# Nanobody substitutions against a NIPSNAP domain protein

A tryptophan set in a helix is the most distinctive residue of this site on a NIPSNAP domain-containing protein from Bacteroidota. Every structure and outcome here is computed, and none is measured.

Target: MAFHNKETSIESPIHQLRIYQVPKENRMVFHERFRDHAHRIMKKYGFNIVSIWESNFNNKVEFVYLLEWKDKKTMENAWKNFMADQEWKDIKKESSKIHGTFVENIEDRTLMLTDYSPQKKLLKE

Starting nanobody: QVQLVESGGGLVQAGGSLRLSCAASGFTFPIESEYWYRQAPGKEREWVAAIWVDDGDTRYADSVKGRFTISRDNAKNTVYLQMNSLKPEDTAVYYCNVLAQISSYTYRAYWGQGTQVTVSA

Folding the sequences together gives this model.
Amino acid sequence: MAFHNKETSIESPIHQLRIYQVPKENRMVFHERFRDHAHRIMKKYGFNIVSIWESNFNNKVEFVYLLEWKDKKTMENAWKNFMADQEWKDIKKESSKIHGTFVENIEDRTLMLTDYSPQKKLLKE
Amino acid sequence: QVQLVESGGGLVQAGGSLRLSCAASGFTFPIESEYWYRQAPGKEREWVAAIWVDDGDTRYADSVKGRFTISRDNAKNTVYLQMNSLKPEDTAVYYCNVLAQISSYTYRAYWGQGTQVTVSA
Repeated sequence: MAFHNKETSIESPIHQLRIYQVPKENRMVFHERFRDHAHRIMKKYGFNIVSIWESNFNNKVEFVYLLEWKDKKTMENAWKNFMADQEWKDIKKESSKIHGTFVENIEDRTLMLTDYSPQKKLLKE
Repeated sequence: QVQLVESGGGLVQAGGSLRLSCAASGFTFPIESEYWYRQAPGKEREWVAAIWVDDGDTRYADSVKGRFTISRDNAKNTVYLQMNSLKPEDTAVYYCNVLAQISSYTYRAYWGQGTQVTVSA
């Protein structure tokens, strides 16, 4: 007797919420580095950014972005490759030599859409 | 669990020298880079010197180049700032800052409580 659903739904994507606490003195240059460098290099490794926000929480500048991934394995491989990218490593080092610390803290949360979410996929195909 | 303790501050006359130390303990994560910052009364905190743990590369703010040297003793997990030819404008609270990689894609900065350096004319 088989209880397996013969029609398994397409696996829902996973989402990754990134919340950076950014030193106030480096707010502008952080955005410049992300906009002009990080975003482009992330795309090279298959990052899919849903949206990018700034907020002010507890008198701290926060840089927030949401990623969409096919699955966790894809996410982990992409991050491994991005973090190993020599151009990105050089850019981080050179900018920090000029401006000091860019990041006070990063919160990272893996999210799954619920079945009652209004949308089942946040990025268009 | 993580602690950064600065020491070596004090009062010194212009032209003198001081050596600051920052002892790091309780780190179970790789340290990527370490920094010295300073903040004078009524002014914004400013970066002074940086060192990268992987290759020992260093960088300095223009205002201290040639006078200050950052170095690291990996065995003691301690970073130093040798300050020579001190000027009254070097007067500030000096802070140690450590950037650690706490996961494969997450960083956290840690700060000491600071040590006062006062340079009299």

Numbering is sequential along each chain. Substitutions are in the binder, and each design is compared with the current lead, initially the starting nanobody.

## W52E and R108Y

Trp52 (CDR2) rests against target Lys93 and Ser96; Arg108 (CDR3) hydrogen-bonds to target Asn105. Are these substitutions likely to harm binding?

Result: Yes, likely harmful. Neither replacement keeps a steady contact, and the binder shifts. Either loss could be responsible.

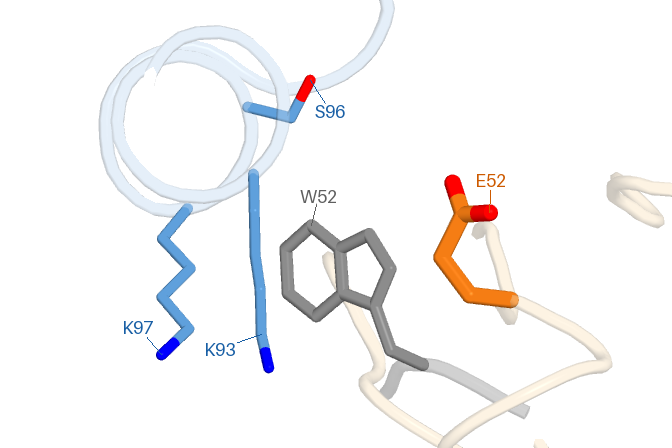
W52E near target Lys93, Ser96 and Lys97, with old side chains gray, new ones orange and target residues blue. Here and below, any dashes link polar atoms that lie close in one sampled model; a bond that most other predictions lack is treated as absent in the text.

## R59L and Y105F

Arg59 (CDR2) leans on target Lys97. Tyr105 (CDR3) touches target Trp79 and Asp108, its backbone bonding to target Arg18. Which direction does predicted binding move?

Result: Downward. Both replacements keep these contacts, but binder Tyr107 loses its backbone hydrogen bond with target Ile106, possibly loosening the loop.

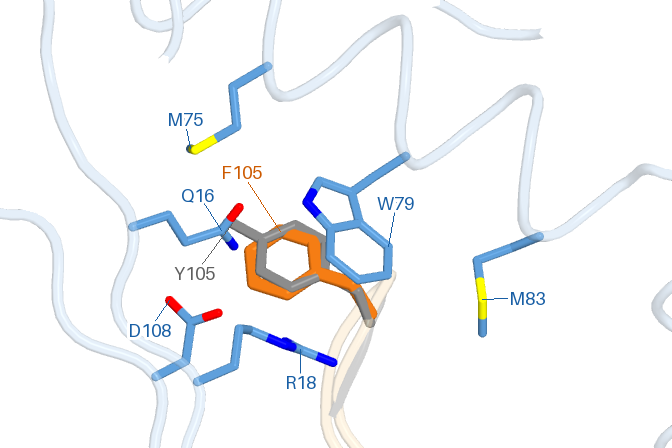
Y105F near target Arg18, Trp79 and Asp108.

## A109H

Ala109 (CDR3) lies against target Glu104, pairing backbone to backbone. Would A109H be a stronger or weaker candidate?

Result: Weaker, it seems. Histidine reaches target Thr101 and Val103, but backbone pairing with target Glu104 and Ile106 disappears. Its bulk probably pushes the strands apart.

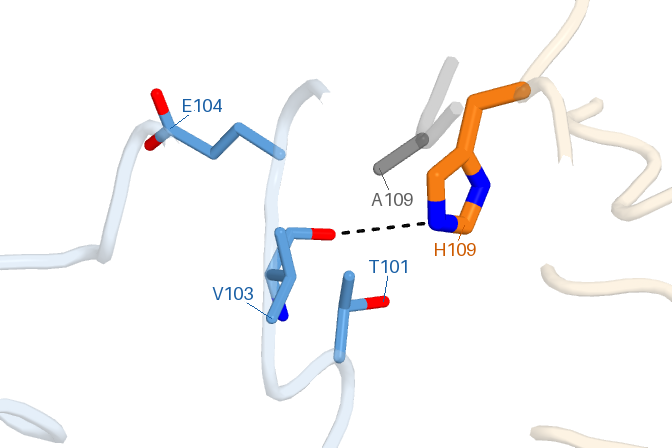
A109H near target Thr101, Val103 and Glu104.

## D57T and T106D

Asp57 (CDR2) forms a salt bridge with target Lys93; Thr106 (CDR3) touches target Ile106. What do these substitutions do to predicted binding?

Result: They weaken it. Thr57 only grazes the lysine. Asp106 bridges to target Arg18 but sits near target Asp108, where repulsion may offset the gain.

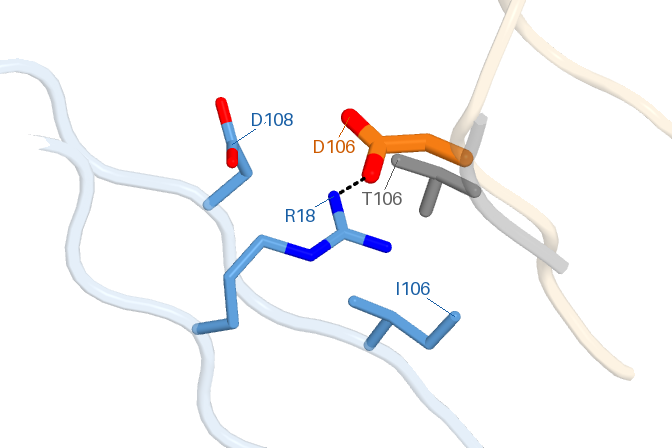
T106D near target Arg18, Ile106 and Asp108.

## D57V and N97G

Asp57 pairs with target Lys93, while binder Asn97 (CDR3) brushes target Thr101. Does this design still hold on as well?

Result: No, it is predicted to hold far less well, with no reliable placement. Lost charge or glycine's flexibility could contribute.

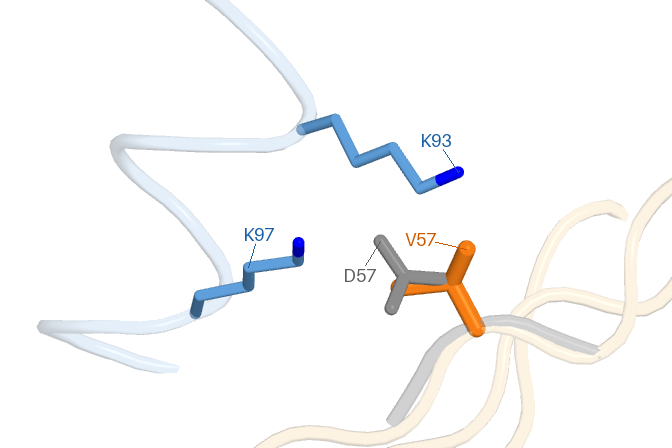
D57V, overlaid on the earlier design's pose, near target Lys93 and Lys97.

## Y105E

Tyr105 lays its ring against target Trp79 and Asp108. Is Y105E likely to harm binding?

Result: Yes, likely very harmful. No dependable pose emerges. Target Glu76 and Asp108 plausibly repel the added negative charge.

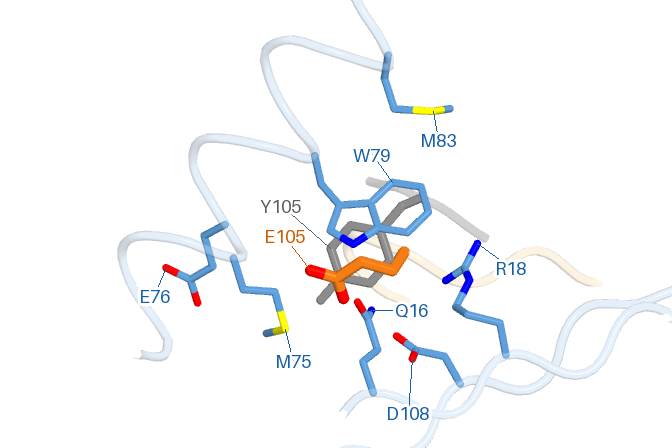
Y105E near target Glu76, Trp79 and Asp108.

## Y35N and Q101R

Tyr35 (CDR1) skims target Ser96, Gly100 and Thr101; Gln101 (CDR3) skims target Met83. Which way does predicted binding move?

Result: Downward. Asn35 only grazes target Thr101, Arg101 finds no steady partner, and binder Tyr107 leaves target Met83. Poorer surface coverage may be the cost.

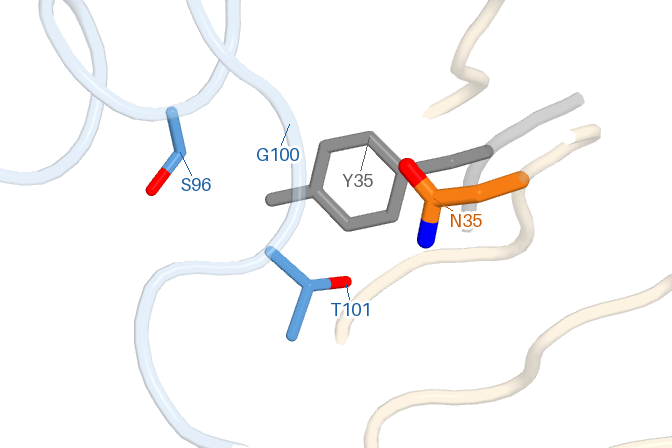
Y35N near target Ser96, Gly100 and Thr101.

## W52D and D57Q

Trp52 covers target Lys93 and Ser96, and Asp57 pairs with that lysine. Would this design be a stronger or weaker candidate?

Result: Weaker, it seems. Asp52 hardly reaches the lysine, while Gln57 hydrogen-bonds to target Lys97, probably too little to replace a broad ring and a salt bridge.

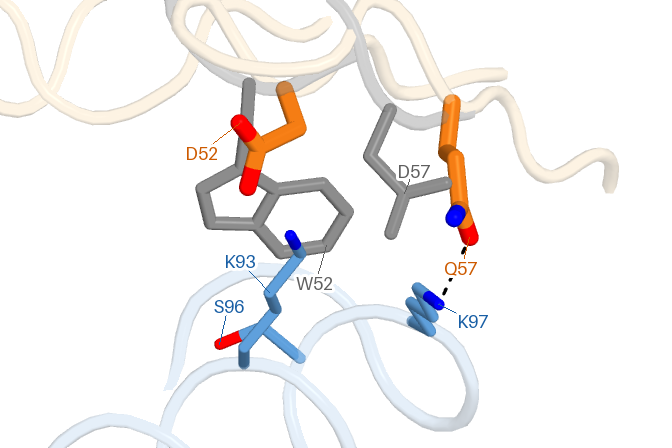
W52D and D57Q near target Lys93, Ser96 and Lys97.

## A100S and Y107W

In CDR3, Ala100 has no steady partner, while Tyr107 touches target Met83 and Ile106 and pairs with the latter's backbone. What do these substitutions do to predicted binding?

Result: They strengthen it, and both enter the current lead. Trp107 keeps tyrosine's contacts; Ser100 makes no lasting ones. Binder Asp54 gains a salt bridge with target Lys93. The larger ring may fill the hydrophobic patch better, though neither substitution is tested alone.

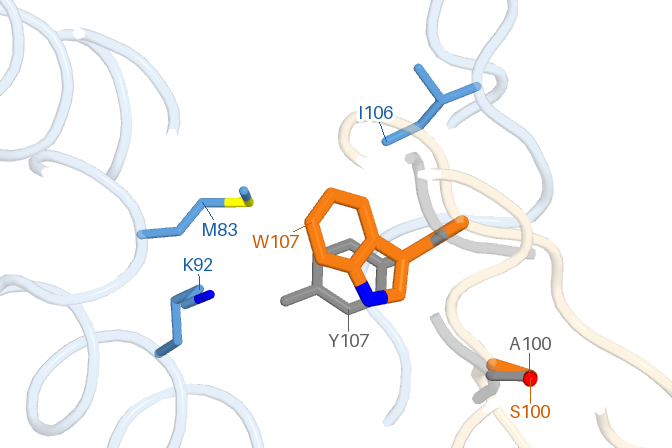
Y107W and A100S, with target Met83, Lys92 and Ile106.

## D57N

In the current lead, Asp57 forms its salt bridge with target Lys97. Does D57N still hold on as well?

Result: No, its predicted hold is far weaker. Asparagine scarcely touches the lysine. Since it is similar in size, the missing charge is the likely cause.

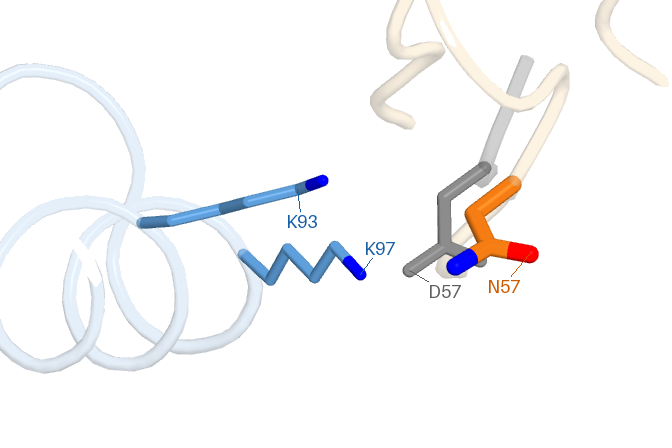
D57N near target Lys93 and Lys97.

## Q101E

Gln101 now has no steady target contact. Is Q101E likely to harm binding?

Result: Yes, likely very harmful. Glutamate also lacks a partner, and binder Thr106 leaves target Ile106. The contacts do not explain so large a drop.

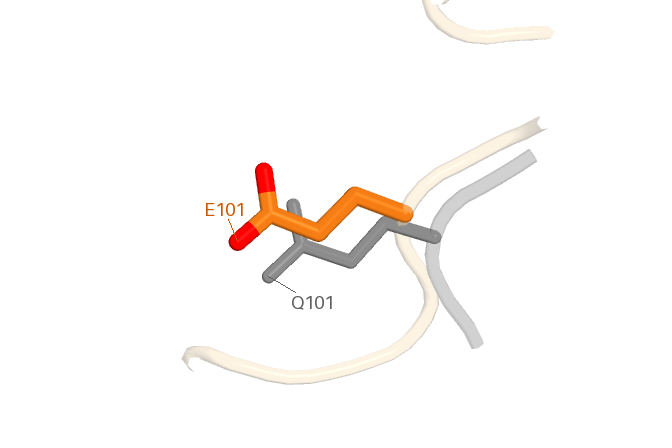
Q101E, with no target residue close enough to draw.

## P30R and Y105F

Pro30 (CDR1) makes no lasting contact; Tyr105 now touches target Glu76 and Trp79. Which direction does predicted binding move?

Result: Downward. Arg30 finds no partner, Phe105 trades target Glu76 for Asp108, and binder Asp54 loses its salt bridge. Either substitution could be responsible.

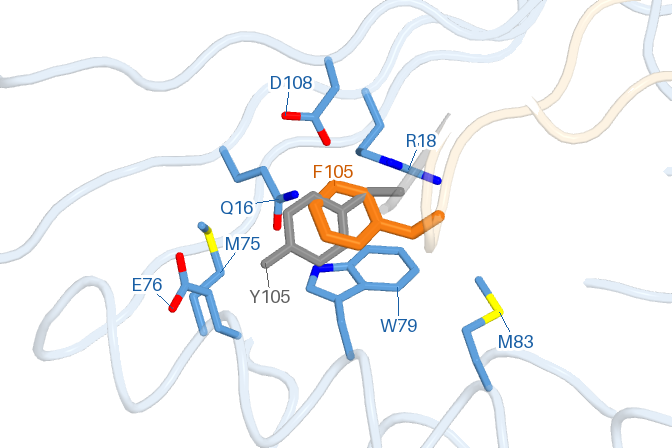
Y105F near target Glu76, Trp79 and Asp108.

## Y105R

Tyr105 sits against target Glu76 and Trp79, its backbone bonding to target Arg18. Would Y105R be a stronger or weaker candidate?

Result: Stronger, it seems, and it becomes the current lead. Arginine keeps the backbone bond and tryptophan contact while forming salt bridges with target Glu76 and Asp108. These apparently outweigh repulsion from target Arg18, consistent with glutamate's poor showing here.

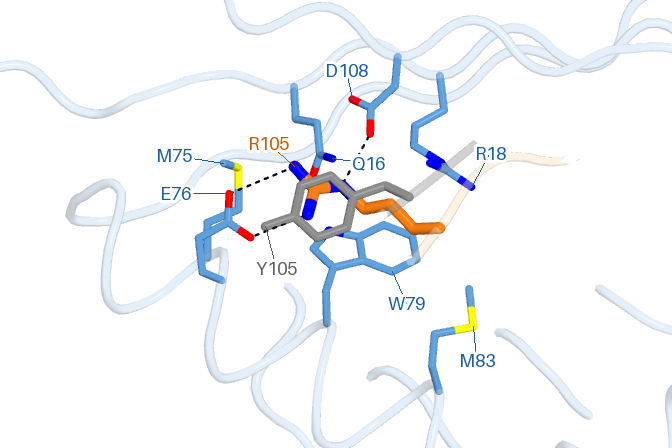
Y105R near target Arg18, Glu76, Trp79 and Asp108.

## Y35H and R108N

Tyr35 now hydrogen-bonds to target Ser96's backbone and touches target Gly100; Arg108 bonds to target Asn105. What do these substitutions do to predicted binding?

Result: They weaken it greatly. His35 bonds to target Thr101 instead, and Asn108 makes only glancing contacts. Binder Tyr37, Asn97 and Trp111 lose hydrogen bonds, suggesting the shorter side chains unsettle their surroundings.

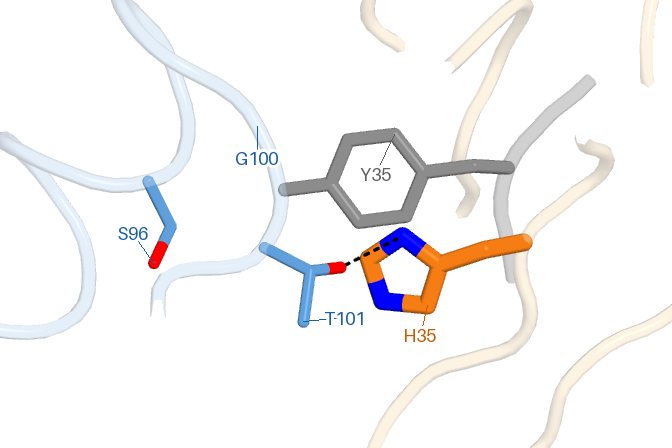
Y35H near target Ser96, Gly100 and Thr101.

## W107I

Trp107 rests on target Met83 and pairs with target Ile106's backbone. Does W107I still hold on as well?

Result: No, it is predicted to hold far less well. Isoleucine touches target Ile106 but loses both earlier interactions. Hydrophobicity alone seems insufficient without a ring's reach.

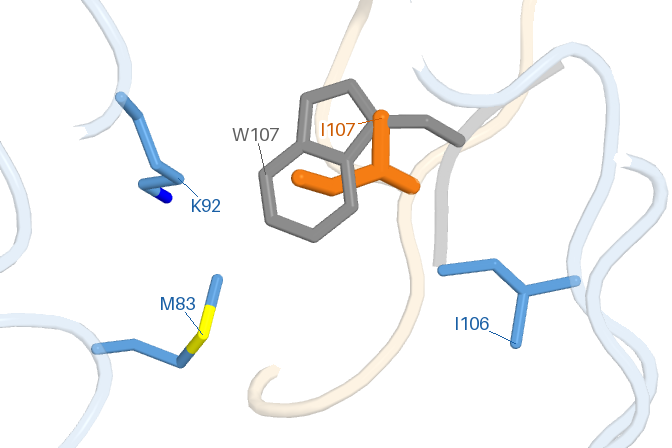
W107I near target Met83, Lys92 and Ile106.

## D57N and L99R

Asp57 pairs with target Lys97, and Leu99 (CDR3) brushes target Val103. Are these substitutions likely to harm binding?

Result: Yes, likely very harmful. The binder cannot be placed with confidence. D57N alone was already costly, so arginine's share is unclear.

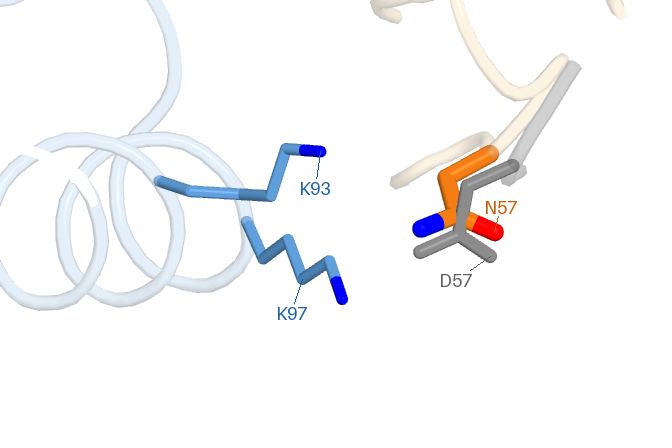
D57N near target Lys93 and Lys97.

## R105F and T106V

Arg105 bridges target Glu76 and Asp108; Thr106 touches target Ile106. Which way does predicted binding move?

Result: Sharply downward. Phe105 lies against target Met75, Glu76, Trp79 and Asp108, and Val106 against target Ile106 and Asp108. Nonpolar contact probably cannot replace the salt bridges, although valine may share responsibility.

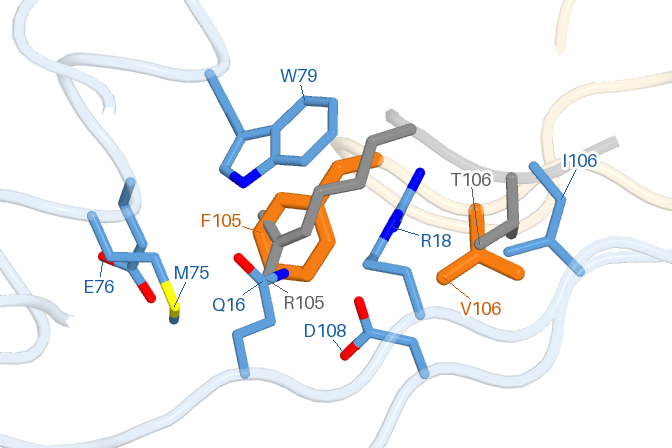
R105F and T106V near target Glu76, Trp79, Ile106 and Asp108.

## What this target wants

The best design carries A100S, Y105R and Y107W. It is predicted to bind far better than the starting nanobody, with a confidently modelled interface.

Final nanobody: QVQLVESGGGLVQAGGSLRLSCAASGFTFPIESEYWYRQAPGKEREWVAAIWVDDGDTRYADSVKGRFTISRDNAKNTVYLQMNSLKPEDTAVYYCNVLSQISSRTWRAYWGQGTQVTVSA

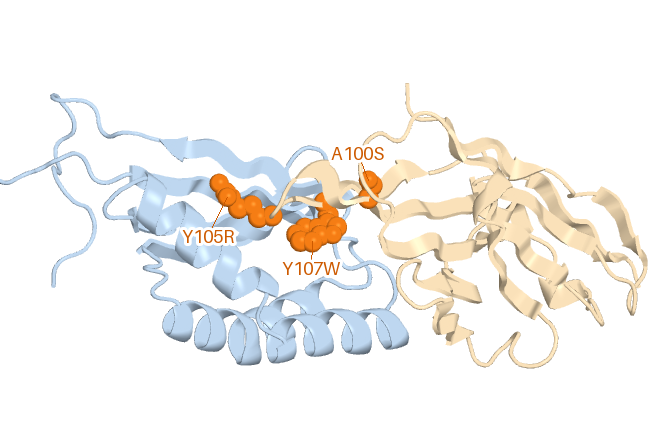
The final complex, with the target pale blue, the binder pale orange and changed side chains as orange spheres.

In CDR3, the predictions favor arginine at 105 for target Glu76, Trp79 and Asp108, a large aromatic at 107 against target Met83, and small alanine at 109, preserving backbone pairing with the target strand. In CDR2, they favor aspartate at 57 for the target's helical lysines, alongside Asp54 and Asp55.

Evidence for keeping binder Tyr35, Trp52, Thr106 and Arg108 is less direct, coming from paired substitutions. Framework residues Tyr37, Arg45, Trp47 and Trp111 also support the modelled interface but are never varied.

The predictions discourage glutamate at binder positions 101 and 105, a neutral residue at 57, isoleucine at 107 and a bulky side chain such as histidine at 109.